# Side-chain changes in a minibinder against an SCP2 domain-containing protein

The target is an SCP2 domain-containing protein from Gammaproteobacteria.

Target sequence: MDLDELNAYLARLHGLATVEKINVPTEQASGSLKIKFNGDIGTRDNGEIEVEFLDVDSLSLAFSLVGPIKIVIANELVSSYLNENYLETNFNFYQLIDDVGVKWWIYAKNFRAKKLPAFYK

Starting binder: EEEEEFIIELDPNDENGTYTGVEIEIDEEEEIIIIEITYIPPSSGSPSSIELPFPYDPNVEYTLDYERKGNKIRITITKKKKKQ

In silico complex, binder last:
Amino acid sequence: MDLDELNAYLARLHGLATVEKINVPTEQASGSLKIKFNGDIGTRDNGEIEVEFLDVDSLSLAFSLVGPIKIVIANELVSSYLNENYLETNFNFYQLIDDVGVKWWIYAKNFRAKKLPAFYK
Amino acid sequence: EEEEEFIIELDPNDENGTYTGVEIEIDEEEEIIIIEITYIPPSSGSPSSIELPFPYDPNVEYTLDYERKGNKIRITITKKKKKQ
Repeated sequence: MDLDELNAYLARLHGLATVEKINVPTEQASGSLKIKFNGDIGTRDNGEIEVEFLDVDSLSLAFSLVGPIKIVIANELVSSYLNENYLETNFNFYQLIDDVGVKWWIYAKNFRAKKLPAFYK
Repeated sequence: EEEEEFIIELDPNDENGTYTGVEIEIDEEEEIIIIEITYIPPSSGSPSSIELPFPYDPNVEYTLDYERKGNKIRITITKKKKKQ
């Protein structure tokens, strides 16, 4: 799933975006970030999608945020947030944007997204 | 807006030896943020771990930053009062 496809799906998810798990990078292990995006509570369209950022170098994020969220690659802005000595080849500066503005950023190599089955109960 | 910061700094030269992993999870049911730090103590050479629990209030906004400071890793958890 590419970013345009992901954002089209995320635009329908007005519930909480919650951090599920973070692995902080060390000399021995790569970093990662897993976020679950949910639909509105109390609607039939309660679809969920799990997004995992891979090889995360650094980040600044809230543990939860109300959707809808848009994810953009804003590589032109990275030097406003990170020291140039930390910049890596093949990394992207991701920003997560809600209806108020940019709230979170993640500096990582890539992402992958997995739609979760709808839960009927 | 009131902010509190909790800073954890992992130094490769401290007594815990080599840090091999840091995992952060939120357990909403137990209302805690769990930071698990894995390391190899110089005394034993075998992997060990520490869990550092922090209170998680779902009505409070928490933000996380992490960055490298030379060979140290700094983890900052910022607590902001949510509007109710």

All structures and binding outcomes here are computed predictions, with no affinity measurements behind them.

## Val22His+Asp65Arg+Ile75Leu

After Val22His+Asp65Arg+Ile75Leu, the binder is predicted to lose affinity relative to the start, which remains the running best. In the start, binder Val22 pairs its backbone with target Val24, Asp65 hydrogen-bonds to target Ser60, and Ile75 grazes target Val24. The variant has no reliable pose; bulkier histidine and arginine may disturb the strand pairing.

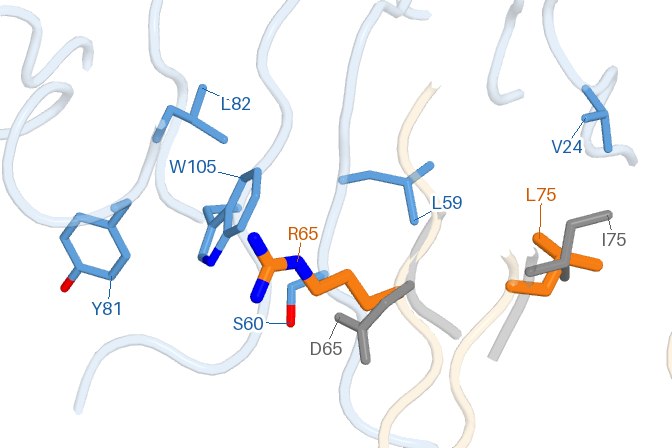
Asp65Arg and Ile75Leu near target Ser60 and Val24, with old side chains gray, new ones orange and target residues blue. Here and below, any dashes link polar atoms that lie close in one sampled model; the description keeps to bonds found in a majority of the models.

## Thr18Ile+Ile34Val+Tyr62Met+Tyr66Thr

For Thr18Ile+Ile34Val+Tyr62Met+Tyr66Thr, predicted binding strength grows greatly, making it the running best. Binder Ile18 packs against target Gln28, which threonine only brushed. Met62 preserves the contacts with target Phe63, and Val34 stays off the interface. Thr66 gives up much of tyrosine's packing but keeps target Val24 and the backbone bond to target Leu59. Threonine favors strands and may fit better here, although no change is isolated.

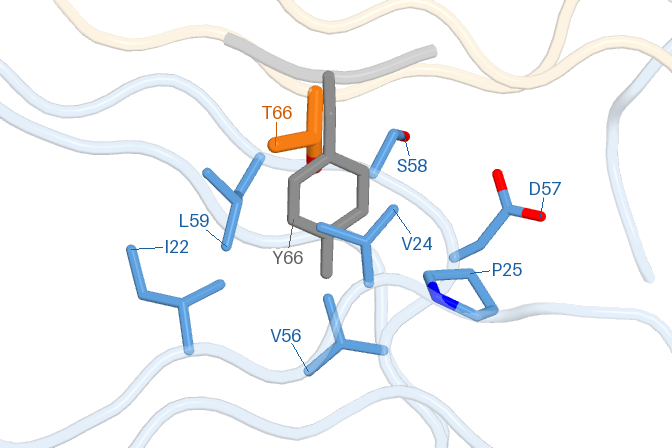
Tyr66Thr beside target Ile22, Val24, Pro25 and Leu59.

## Glu25Ala+Asp65Glu+Glu67Arg+Ile73Val

Glu25Ala+Asp65Glu+Glu67Arg+Ile73Val seems to leave predicted affinity intact and is not carried forward. Binder Arg67 reaches the target's Tyr81 backbone and Trp105, but Glu65 loses the hydrogen bond to target Ser60. Val73 trades target Thr26 for Val24, and Ala25 sheds only marginal contacts. Gains and losses plausibly cancel.

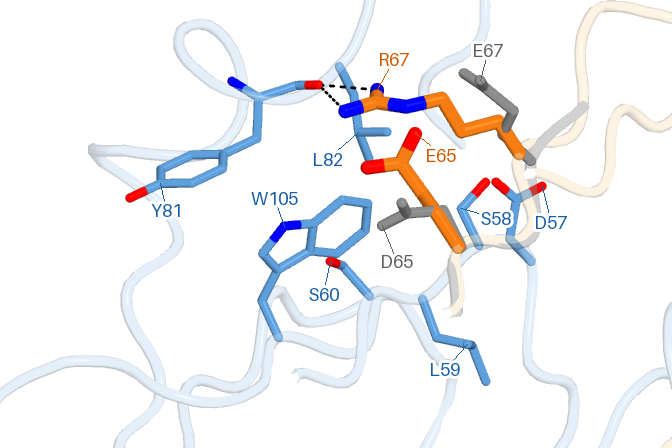
Asp65Glu and Glu67Arg near target Ser60, Tyr81 and Trp105.

## Tyr56Asn+Arg68Leu

According to the prediction, Tyr56Asn+Arg68Leu makes the binder far worse at holding the target, with no dependable pose. In the running best, binder loop residue Tyr56 lies against target Phe63, and strand residue Arg68 forms a salt bridge with target Asp57. Leucine cannot pair with that charge, a possible source of the loss.

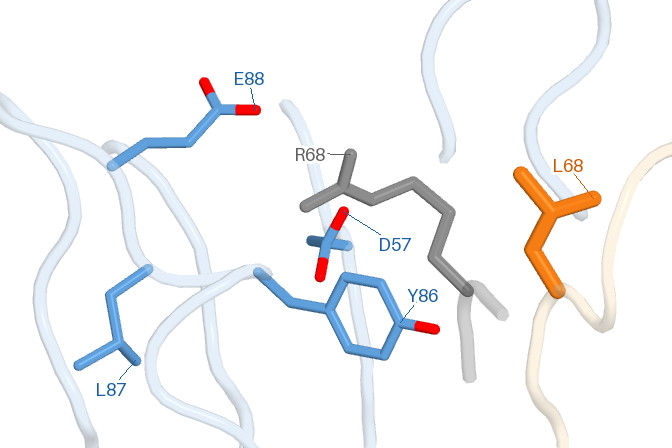
Arg68Leu near target Asp57 and Tyr86.

## Gly21Ser+Glu23Gln+Ile33Tyr+Gly70Phe

After Gly21Ser+Glu23Gln+Ile33Tyr+Gly70Phe, the binder shows a large predicted loss in affinity and no settled pose. Binder Glu23 had a salt bridge to target Lys21, and Ile33 touched target Phe63. Gly21 sat near target Thr26, while Gly70 made a backbone hydrogen bond to target Tyr86. Replacing both glycines may crowd these sites or restrict the backbone.

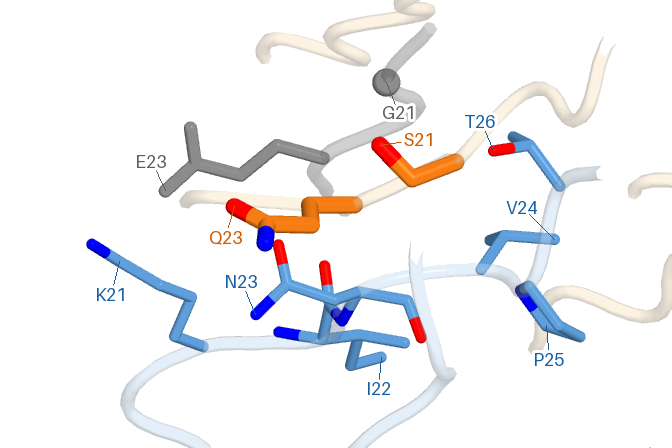
Glu23Gln and Gly21Ser laid onto the earlier pose, near target Lys21 and Thr26.

## Tyr19Leu+Met62Ile+Arg68Asn+Lys82Leu

For Tyr19Leu+Met62Ile+Arg68Asn+Lys82Leu, predicted binding strength shrinks sharply, and the pose is unresolved. Binder Tyr19 and Met62 had backbone bonds to target Thr26 and Phe63 respectively, while Lys82 had no lasting contact. Short, neutral Asn68 cannot retain the salt bridge to target Asp57, again suggesting a role for that pair.

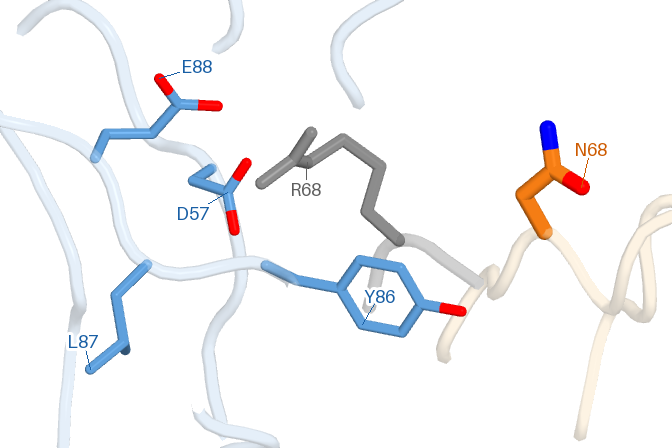
Arg68Asn laid onto the earlier pose, near target Asp57.

## Ile26Glu+Met62Tyr+Asp65His

Ile26Glu+Met62Tyr+Asp65His seems to diminish predicted affinity severely, leaving no credible pose. Binder Ile26 packed against target Val19 and Phe63, where a carboxylate would probably be costly to bury. His65 also replaces the partner of target Ser60. Tyr62 is a less likely cause, since it contacted target Phe63 in the start.

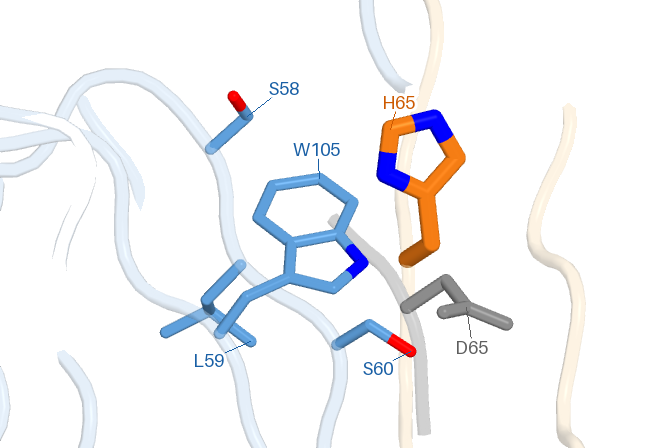
Asp65His laid onto the earlier pose, near target Ser60 and Trp105.

## Glu23Gln+Tyr56Val+Gly70Gln

According to the prediction, Glu23Gln+Tyr56Val+Gly70Gln makes the binder no better or worse at holding the target, so the running best stands. Binder Gln23 loses the salt bridge to target Lys21, Val56 leaves target Phe63, and Gln70 merely skims target Tyr86. The old contacts appear dispensable, though a new hydrogen bond from binder Glu28 to target Ser64 may compensate.

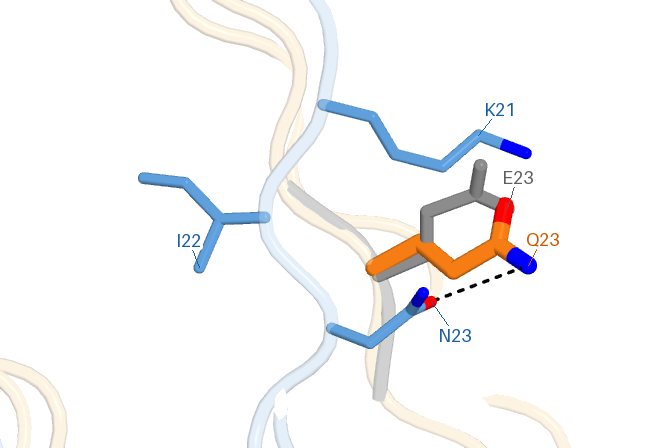
Glu23Gln beside target Lys21, Ile22 and Asn23.

## Glu23Gly+Ile33Gln+Leu64Ile

After Glu23Gly+Ile33Gln+Leu64Ile, the binder is expected to lose much of its affinity, and no firm pose emerges. Binder Ile33 and Leu64 both packed against target Phe63, with Leu64 also backbone-paired to target Leu61. Polar Gln33 may suit that ring poorly. Gly23, beyond removing the bridge to target Lys21, may loosen a pairing strand.

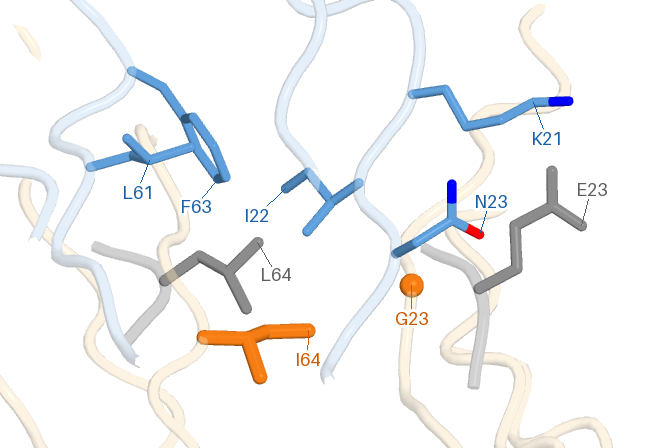
Leu64Ile and Glu23Gly laid onto the earlier pose, near target Phe63 and Lys21.

## Glu23Ala+Asp65His+Arg68Met

For Glu23Ala+Asp65His+Arg68Met, predicted binding strength shrinks and the pose shifts. Binder Ala23 and Met68 lose the salt bridges to target Lys21 and Asp57. His65 exchanges target Ser60 for the Leu59 backbone and Trp105. Because the Lys21 bridge was lost earlier without penalty, positions 65 and 68 are likelier causes.

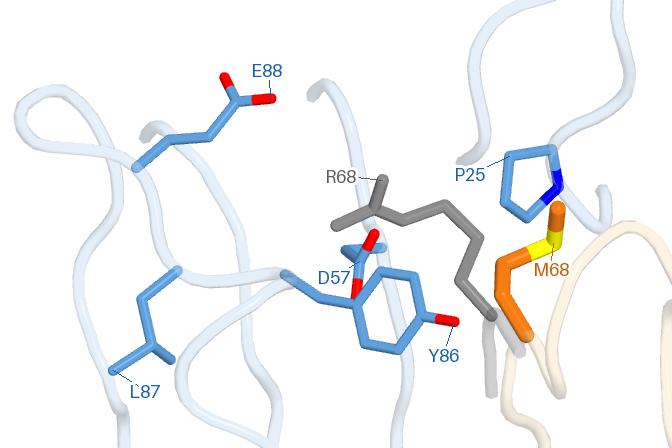
Arg68Met near target Pro25 and Asp57.

## Glu23Arg+Glu25Val+Leu64Ala

Glu23Arg+Glu25Val+Leu64Ala seems to diminish predicted affinity greatly, and the binder cannot be placed reliably. Binder Arg23 puts a positive charge where glutamate paired with target Lys21, and Val25 removes another nearby acid. Ala64 may be too small to replace leucine against target Phe63.

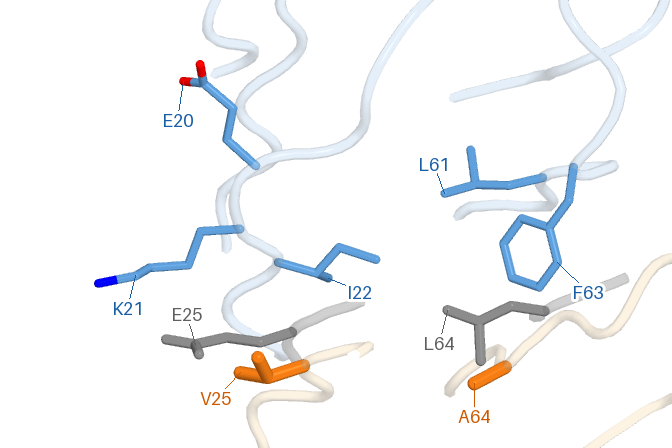
Leu64Ala and Glu25Val laid onto the earlier pose, near target Phe63 and Lys21.

## Pro12Tyr+Glu25Tyr+Ile33Tyr+Tyr56Lys

According to the prediction, Pro12Tyr+Glu25Tyr+Ile33Tyr+Tyr56Lys makes the binder worse at holding the target. Binder Tyr12 gains contacts with the target's Pro25–Glu27 loop, which proline lacked, and Tyr25 remains peripheral. Tyr33 still meets target Phe63, but Lys56 does not. Binder Ile24 and Ile26 lose target Val24 and Val19 respectively, so weaker hydrophobic packing may outweigh the loop contacts.

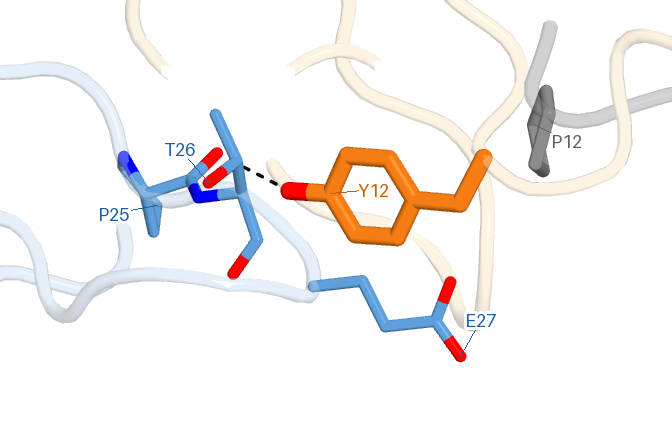
Pro12Tyr beside target Pro25, Thr26 and Glu27.

## Gly21Asp+Leu64Lys

After Gly21Asp+Leu64Lys, the binder shows a steep predicted loss in affinity and no trustworthy pose. Binder Lys64 brings a charge to leucine's hydrophobic site against target Phe63, and Asp21 adds a side chain where glycine lay near target Thr26. Either could account for the loss.

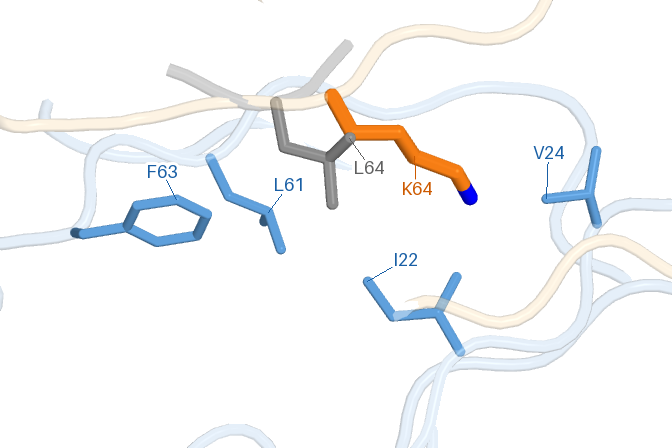
Leu64Lys laid onto the earlier pose, near target Leu61 and Phe63.

## Tyr56Val+Thr66Tyr+Ile75Met

For Tyr56Val+Thr66Tyr+Ile75Met, predicted binding strength shrinks sharply. Binder Tyr66 spreads beyond threonine's contacts onto target Pro25 and Val56–Ser58, while Met75, like isoleucine, only grazes target Val24. Val56 leaves target Phe63, but that was tolerated earlier. Binder Ile18, Tyr19 and Ile24 all lose contacts, suggesting that the larger ring gains its own at the neighboring strand's expense.

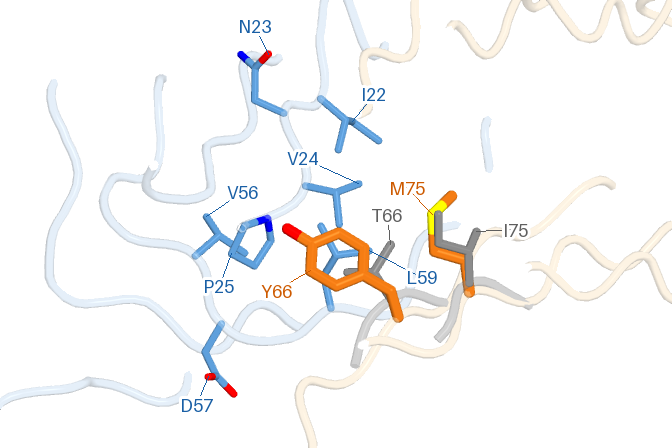
Thr66Tyr and Ile75Met near target Val24, Pro25 and Leu59.

## Ile18Gln+Leu64Val+Lys69Glu

Ile18Gln+Leu64Val+Lys69Glu seems to enhance predicted affinity and becomes the running best. Binder Val64 retains leucine's contacts with target Leu61 and Phe63 and adds target Ile22. Glu69 packs against target Tyr86, which lysine only brushed, whereas Gln18 lets go of target Gln28. Compact, strand-favoring valine may seat the binder better, though its contribution is not isolated.

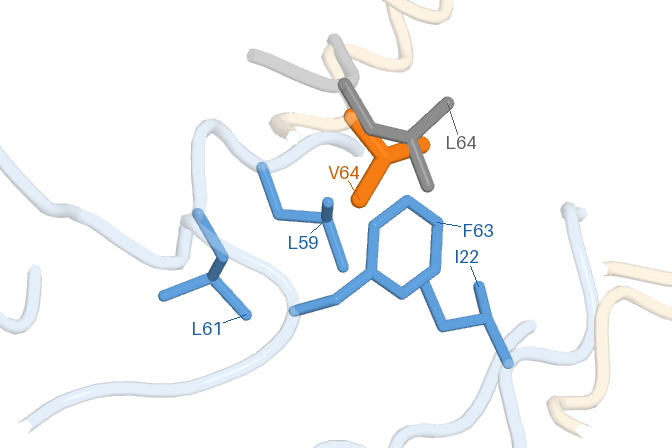
Leu64Val among target Ile22, Leu59, Leu61 and Phe63.

## Gly17Arg+Gln18Ile

According to the prediction, Gly17Arg+Gln18Ile makes the binder better at holding the target, and both changes are kept. Binder Ile18 restores packing against target Gln28, and the backbone bond to target Thr26 moves from Thr20 back to Tyr19. Loop residue Arg17, like glycine, has no stable target contact, so any effect it has is probably indirect.

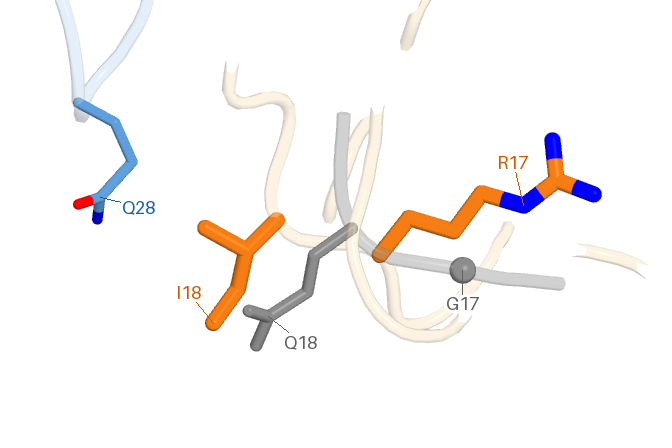
Gln18Ile and Gly17Arg near target Gln28.

## The resulting design

This last variant is the best overall, with a confidently modelled interface and far stronger predicted binding than the start. It carries Gly17Arg+Thr18Ile+Ile34Val+Tyr62Met+Leu64Val+Tyr66Thr+Lys69Glu.

Final binder: EEEEEFIIELDPNDENRIYTGVEIEIDEEEEIIVIEITYIPPSSGSPSSIELPFPYDPNVEMTVDTEREGNKIRITITKKKKKQ

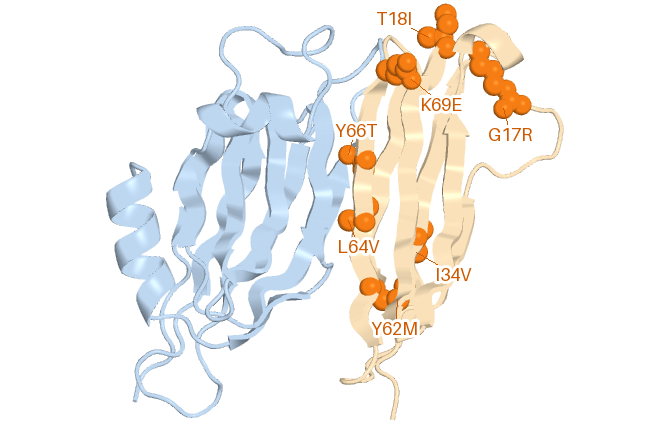
The final complex, with the target pale blue, the binder pale orange and side chains that differ from the start as orange spheres.

## What the target wants from a binder

The predictions favor two binder strands paired with the target's backbone: positions 22 and 24 with target Val24 and Ile22, and positions 62, 64 and 66 with target Phe63, Leu61 and Leu59. They favor hydrophobic side chains around target Phe63, notably isoleucine at 24, 26 and 33 and valine at 64. Compact threonine suits position 66, and isoleucine suits 18, against target Gln28.

Among polar contacts, the predictions favor keeping binder Arg68 with target Asp57, and Asp65 with target Ser60, although glutamate at 65 is tolerated. The bridge from binder Glu23 to target Lys21 appears optional.

Because changes came in groups, the cautions are inferences. The predictions disfavor charged or polar residues at binder positions 26, 33 and 64, alanine at 64, a bulky ring at 66, positive charge facing target Lys21, and replacement of binder Gly21 or Arg68.